# Mutating a minibinder against a Prevotellaceae helix-turn-helix regulator

The surface covered by this binder was a largely helical, hydrophobic face of a helix-turn-helix transcriptional regulator from Prevotellaceae, with charged and polar side chains around its rim. The binder was an 83-residue helical miniprotein. All structures and outcomes here were computed rather than measured, so experiments might disagree.

Target sequence: MGVLLKSIRKILVELIDRIDSGECATTDEQERMFLDLCTMIADKERRVSKYEACRYLNMSRAKFDRYVSEGRIPHGRKSPGFKELSWSLAELDSCKLNKC

Starting binder: SMSEEEFLRKFKKMAATLSPPLRKVMALLLIMLAVVSAGSMSPERFEEYLAAAREIAEGSDEISEEELDELFREAREIARRRQ

The predicted pose of the binder on its target:
Amino acid sequence: MGVLLKSIRKILVELIDRIDSGECATTDEQERMFLDLCTMIADKERRVSKYEACRYLNMSRAKFDRYVSEGRIPHGRKSPGFKELSWSLAELDSCKLNKC
Amino acid sequence: SMSEEEFLRKFKKMAATLSPPLRKVMALLLIMLAVVSAGSMSPERFEEYLAAAREIAEGSDEISEEELDELFREAREIARRRQ
């Protein structure tokens, strides 16, 4: 685990403890902002199957496979919960912005 | 994009109202967002996210400049691989 992820994990654990003890109060707007940021991060890291990736990009499996072979879409990788290869939405969004 | 500039401006404005521990959390989450989004933004935009994170963290004693510099170095390394 990289330094960034270890630091984030440690800080989140400490924040949870402070919230539970009542040391840090937040407004509803501040809480919504934190939640929005976490949701944006989680959405970018969500993994999808090739089937879902093709639907997300609105392209055929043949076109998708060609784009992977040409390097326009990153090579997929195995992830827990996936029988075959998977892609993150962040990887697929890169294709939408640069290669469509 | 114009919406990303407005997004960062709003985040910095909100962060100014946060307690020091929460500023640290906000800064780190913003760094993480930049890293996971690096493949869909320009290098210049990525650095704007890091600059905003540093500005937010400057109001907090919860993270040292050395720790922040190390985090930025790792974030830039990861972003380079994704760009």
């Amino acid at each position: 685990m990289g330094v960034l992820l270890k630091s984030i994990r440690k800080i989140l654990v400490e924040l949870i403890d402070r919230i539970d003890s009542g040391e840090c109060a937040t407004t509803d707007e501040q809480e919504r902002m934190f939640l929005d940021l976490c949701t944006m991060i989680a959405d970018k890291e969500r993994r999808v199957s090739k089937y879902e990736a093709c639907r997300y990009l609105n392209m055929s499996r043949a076109k998708f496979d060609r784009y992977v072979s040409e390097g326009r879409i990153p090579h997929g990788r195995k992830s827990p919960g996936f029988k075959e290869l998977s892609w993150s939405l962040a990887e697929l969004d890169s294709c939408k912005l640069n290669k469509c | 994009s114009m919406s990303e500039e407005e997004f960062l401006r709003k985040f910095k404005k909100m962060a100014a109202t946060l307690s020091p521990p929460l500023r640290k959390v906000m800064a780190l989450l913003l760094i993480m967002l930049a890293v996971v989004s690096a493949g869909s933004m320009s290098p210049e935009r990525f650095e704007e996210y890091l600059a905003a994170a540093r500005e937010i963290a400057e109001g907090s004693d919860e993270i040292s400049e050395e720790e922040l510099d190390e985090l930025f170095r790792e974030a830039r390394e990861i972003a380079r691989r994704r760009q």

The binder's second helix lay along the target's L4, I8, I11, L15, F34, L37 and I41. Its first helix covered the target's Q30, M33 and M40, and its fourth reached the target's N-terminus. Each mutant was built on and compared with the template, meaning the best binder so far.

## 1. L22→E

With the starting template as the baseline, L22→E lowered predicted affinity. The leucine, in helix 2, had rested against the target's F34, and the mutant could not be placed reliably. A carboxylate is costly to bury beside an aromatic ring, which may explain the loss.

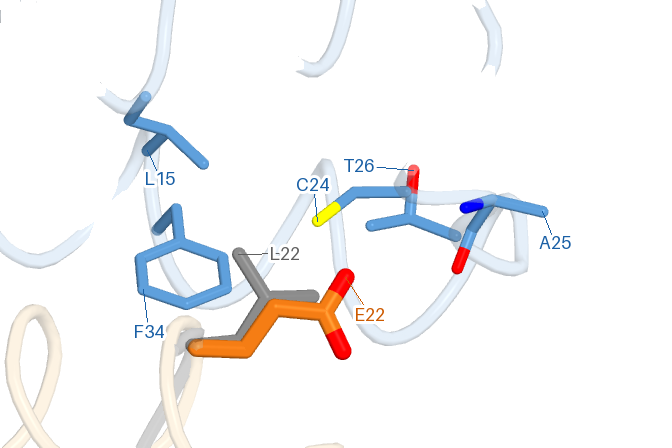
L22→E laid onto the earlier design's pose near target L15, C24, T26 and F34, with the old side chain gray, the new one orange and target residues blue. Only one of the repeated predictions is pictured each time, with dashes for its possible hydrogen bonds; the description keeps to bonds found in a majority of the models.

## 2. K10→S + L22→G

The K10→S + L22→G mutant probably bound worse, according to the model. Its position on the target was uncertain. K10, in helix 1, had made no consistent contact, whereas glycine removed the side chain that met target F34 and could have loosened helix 2. That made L22→G the likelier cause, though the two were not separated.

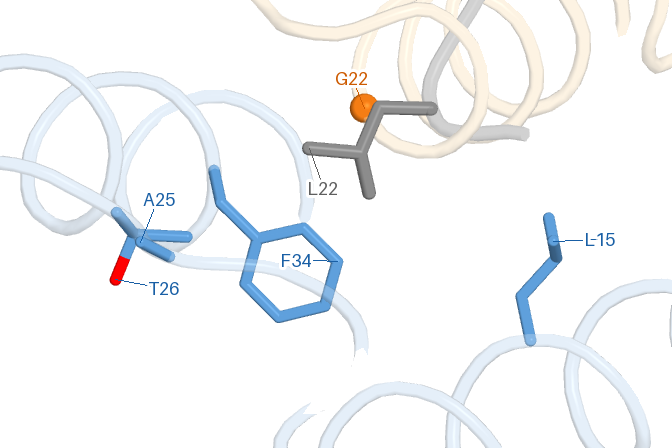
L22→G with target L15, A25, T26 and F34.

## 3. L28→Y

Against the template, L28→Y likely won on predicted binding. Tyrosine kept this helix 2 position's contacts with target I8 and I11 and added S7. A broad ring with a polar tip plausibly suited a spot where hydrophobic surface met a serine. Elsewhere, binder M32 gained target L4 and binder S40 reached target D93, although binder E62 came near the like-charged target E14. This mutant became the template.

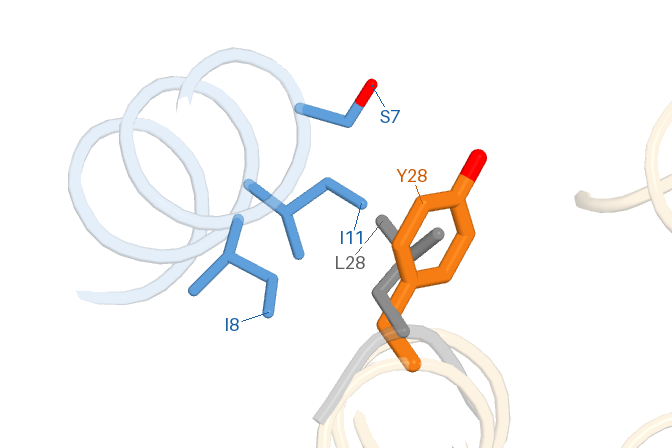
L28→Y with target S7, I8 and I11.

## 4. M14→Y + R82→W

With M14→Y + R82→W, the binder fell far short of the template in the predictions. M14, in helix 1, had lain against target E29 and M33, while R82, in helix 4, only grazed target M1, A90 and S94. No dependable arrangement emerged for the mutant, so neither aromatic replacement could be singled out.

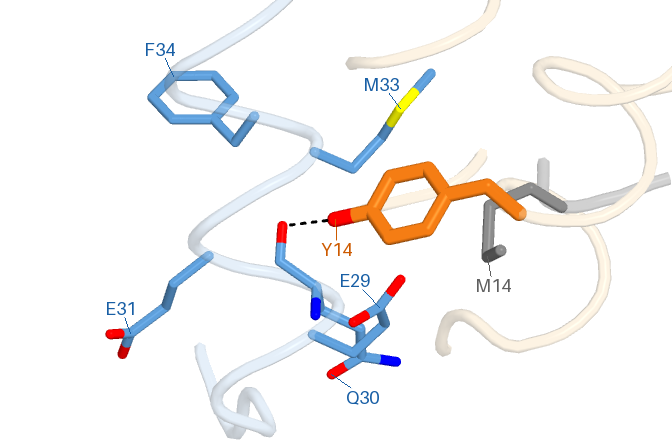
M14→Y with target E29, Q30, M33 and F34.

## 5. F11→Y + S37→N

For F11→Y + S37→N, the model expected binding to rise. In helix 1, tyrosine preserved phenylalanine's contacts with target M33 and L37 and added a hydrogen bond to the M33 backbone. In helix 2, asparagine settled against target K44, which serine had only brushed.

Binder K10, M14 and R82 also gained contacts with target M33, Q30 and A90, respectively, while binder M26 lost M33. Either mutation could have supplied the benefit, and both entered the template.

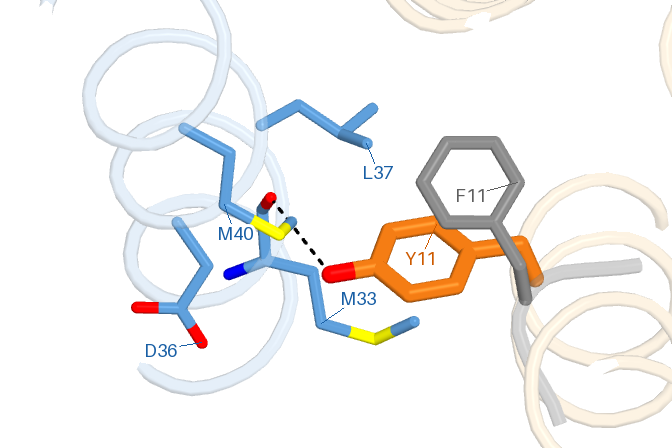
F11→Y with target M33, D36, L37 and M40.

## 6. Y11→H + S40→H

The Y11→H + S40→H mutant was predicted to bind more weakly than the template. H11 still touched target M33 and L37 but lacked the backbone hydrogen bond. In a binder loop, H40 met target D93 more fully than serine had, and binder M26 regained target M33. The smaller, more polar ring at position 11 may have outweighed those gains, but it was not tested alone.

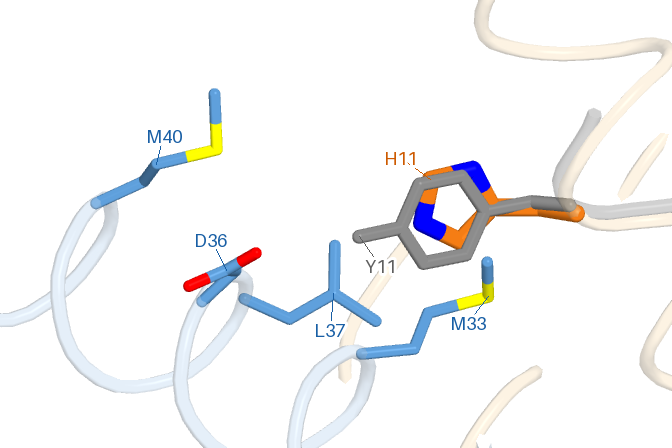
Y11→H with target M33, D36, L37 and M40.

## 7. M14→F + E62→A

Relative to the template, M14→F + E62→A sharply lowered predicted affinity. M14 had touched target E29, Q30 and M33. E62, in a loop, had formed a salt bridge with target R18 despite lying near target E14. Alanine could not keep that bridge, but with two changes and an unresolved binding mode, the cause remained open.

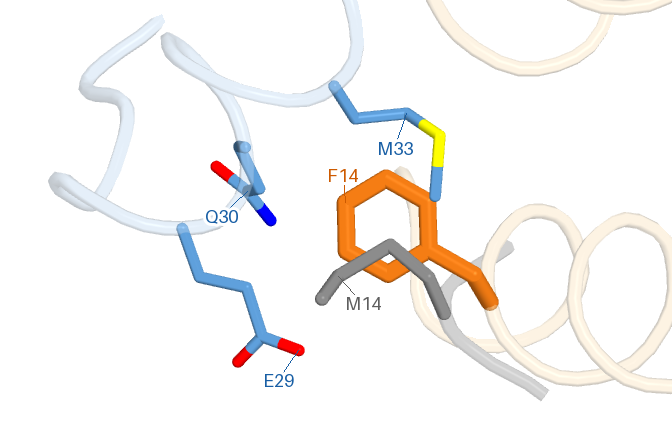
M14→F with target E29, Q30 and M33.

## 8. L33→R

The L33→R mutant probably bound much worse, as modelled. This helix 2 leucine had nestled against target M40 and I41, and the mutant found no convincing placement. Arginine presumably brought a charge to a patch that favored hydrocarbon.

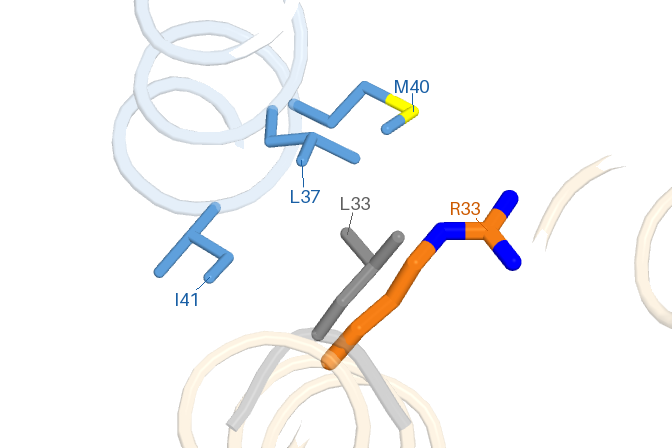
L33→R with target L37, M40 and I41.

## 9. M14→F

On its own, M14→F likely lost heavily to the template on predicted binding. Phenylalanine kept target Q30 and M33 but not E29. Binder M26 gained target L37, yet helix 1 suffered: F7 left target M40, K10 left target M33, and Y11 lost its hydrogen bond. The rigid ring may have been hard to accommodate in helix 1 as it then stood.

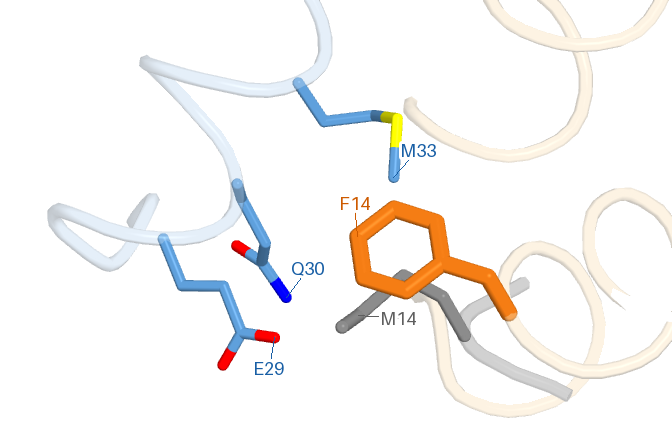
M14→F with target E29, Q30 and M33.

## 10. Y11→W

With Y11→W, the binder underperformed the template in the model. Tryptophan still covered target M33 and L37, but the hydrogen bond to the M33 backbone disappeared. Together with the histidine mutant, this suggested that tyrosine's size or hydroxyl suited the site in this template.

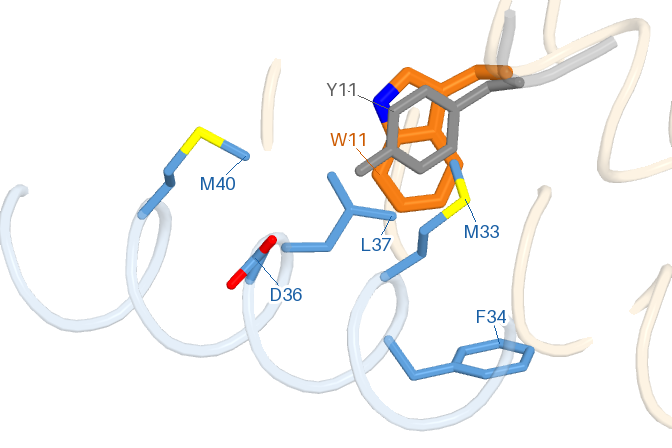
Y11→W with target M33, F34, D36, L37 and M40.

## 11. L22→G + M32→A

For L22→G + M32→A, the model expected binding to fall steeply. In the template, L22 touched target L15 and F34, while M32 spanned target M1, L4, L5, I8 and I41. The mutant had no well-defined position. Trimming both probably stripped helix 2 of two hydrophobic anchors, whose separate contributions were unknown.

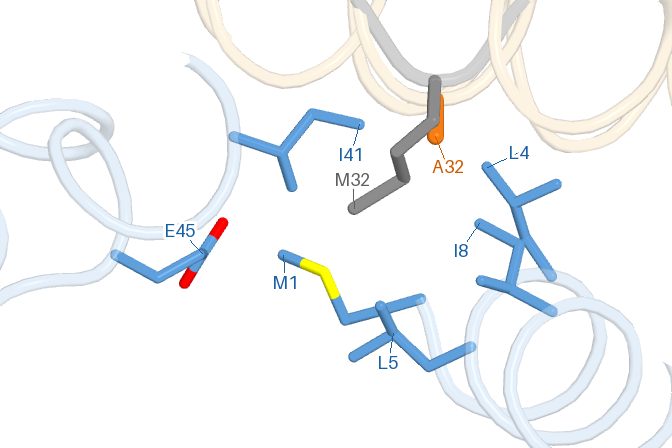
M32→A with target M1, L4, L5, I8, I41 and E45.

## 12. L33→N

The L33→N mutant was expected to show far weaker binding than the template. The model could not settle on a complex once the leucine facing target M40 and I41 was gone. Asparagine is neutral and close to leucine in size, so polarity even without charge appeared unwelcome here.

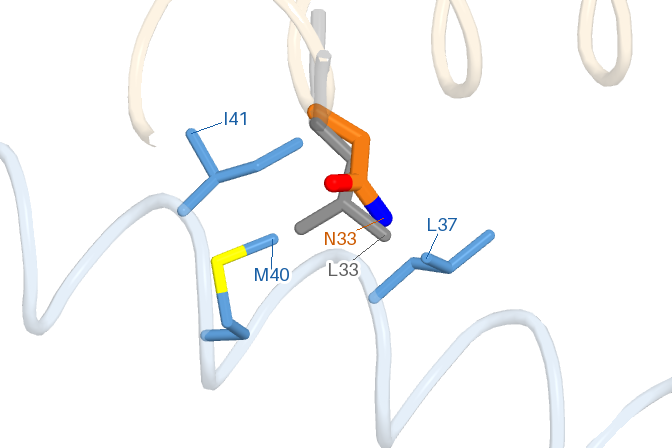
L33→N with target L37, M40 and I41.

## 13. E62→L + I78→E

Taking the template as the baseline, E62→L + I78→E greatly reduced predicted affinity. Leucine could not replace E62's salt bridge to target R18, and glutamate put a charge where I78, in helix 4, had leaned on target M1. Either mismatch was plausible, but the mutant's placement was too uncertain to tell.

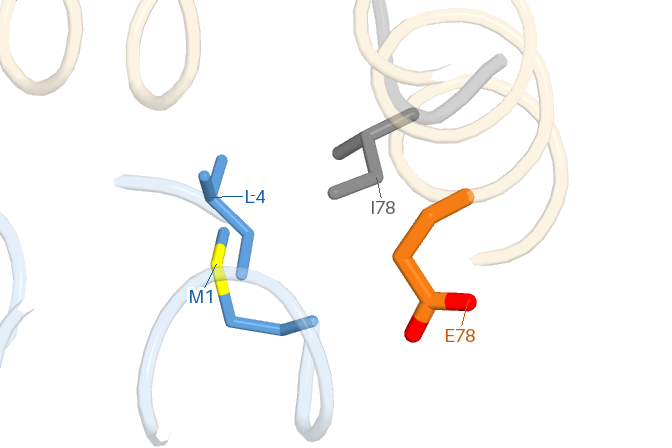
I78→E laid onto the earlier design's pose, with target M1 and L4.

## 14. F7→K + M14→F

The F7→K + M14→F mutant probably bound better, by the model's estimate. K7 gave up phenylalanine's contact with target M40 and made no lasting one of its own. F14 touched target E29, Q30 and M33, as methionine had. Binder M26 gained target L37, while Y11's hydrogen bond and one from binder T17 to target Q30 were lost.

Because M14→F alone had fared badly on the same template, F7→K made the difference in this pairing, though it was never tried by itself. The contacts did not explain the gain; perhaps removing one ring let helix 1 accommodate another. Both mutations were carried forward.

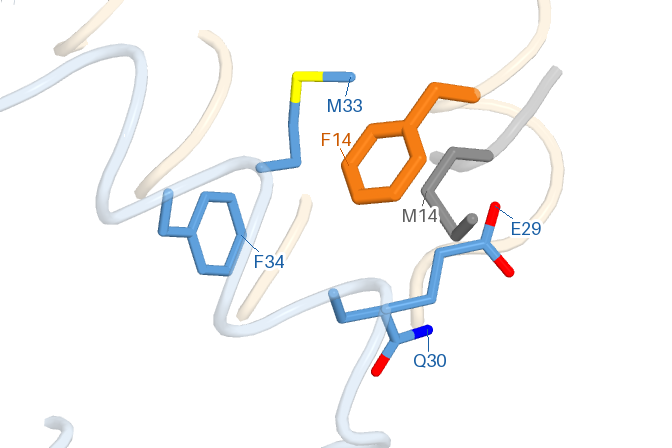
M14→F with target E29, Q30, M33 and F34.

## 15. L33→K

Against the new template, L33→K likely lost on predicted binding. Lysine kept contact with target M40, possibly through its hydrocarbon stem, but not with I41. Binder V36 picked up target M40, and binder P21 lost target C24. Once more, a polar replacement seemed unable to do leucine's job.

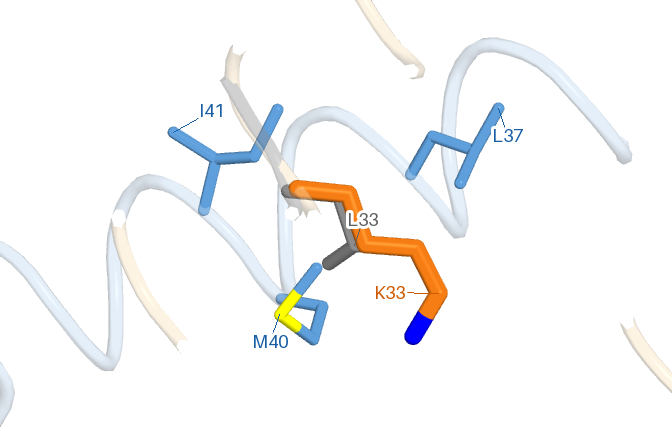
L33→K with target L37, M40 and I41.

## 16. L22→A + L33→A

With L22→A + L33→A, the binder trailed far behind the template in the predictions. L22 had reached target L15, C24, T26 and F34, but alanine kept only F34. A33 scarcely reached target M40 and I41. Binder L71 gained target L4, while binder P21 and M32 lost target C24 and E45, respectively. Alanine favors helices, so the loss more likely reflected missing hydrophobic bulk at one or both sites.

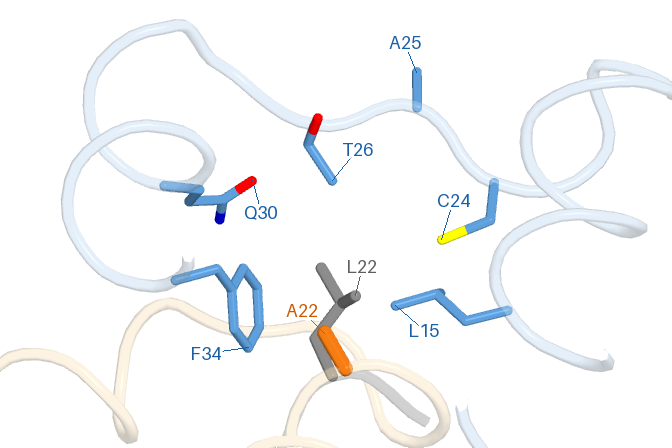
L22→A with target L15, C24, T26, Q30 and F34.

## The resulting binder

The best design was mutant 14, carrying F7→K + F11→Y + M14→F + L28→Y + S37→N. Its interface was modelled with confidence, and its predicted binding was far better than the starting binder's.

Final sequence: SMSEEEKLRKYKKFAATLSPPLRKVMAYLLIMLAVVNAGSMSPERFEEYLAAAREIAEGSDEISEEELDELFREAREIARRRQ

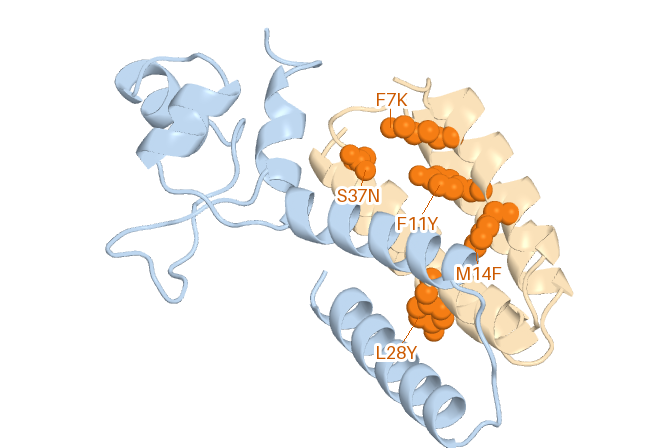
The whole final complex, with the target pale blue, the binder pale orange and side chains that differ from the start as orange spheres.

## What this target wants from a binder

The predictions favored a hydrophobic face on binder helix 2: L22 against target L15 and F34, M32 against target L4, L5 and I8, and L33 against target M40 and I41, with V25, M26 and L29 between them. Tyrosine at position 28, beside target S7, I8 and I11, was the only single mutation to improve predicted binding.

On helix 1, the predictions preferred tyrosine at position 11 over target M33 and L37, although its hydrogen bond proved dispensable. Phenylalanine at position 14 paid off only alongside lysine at position 7. At the rim, the best design held N37 against target K44, acidic E62 against target R18 and hydrophobic I78 against target M1, none of them tested in isolation.

The changes to avoid, by these predictions, were polar or charged side chains at binder positions 22 and 33, tryptophan at 11, and combinations that shrank the helix 2 anchors or removed the E62 salt bridge.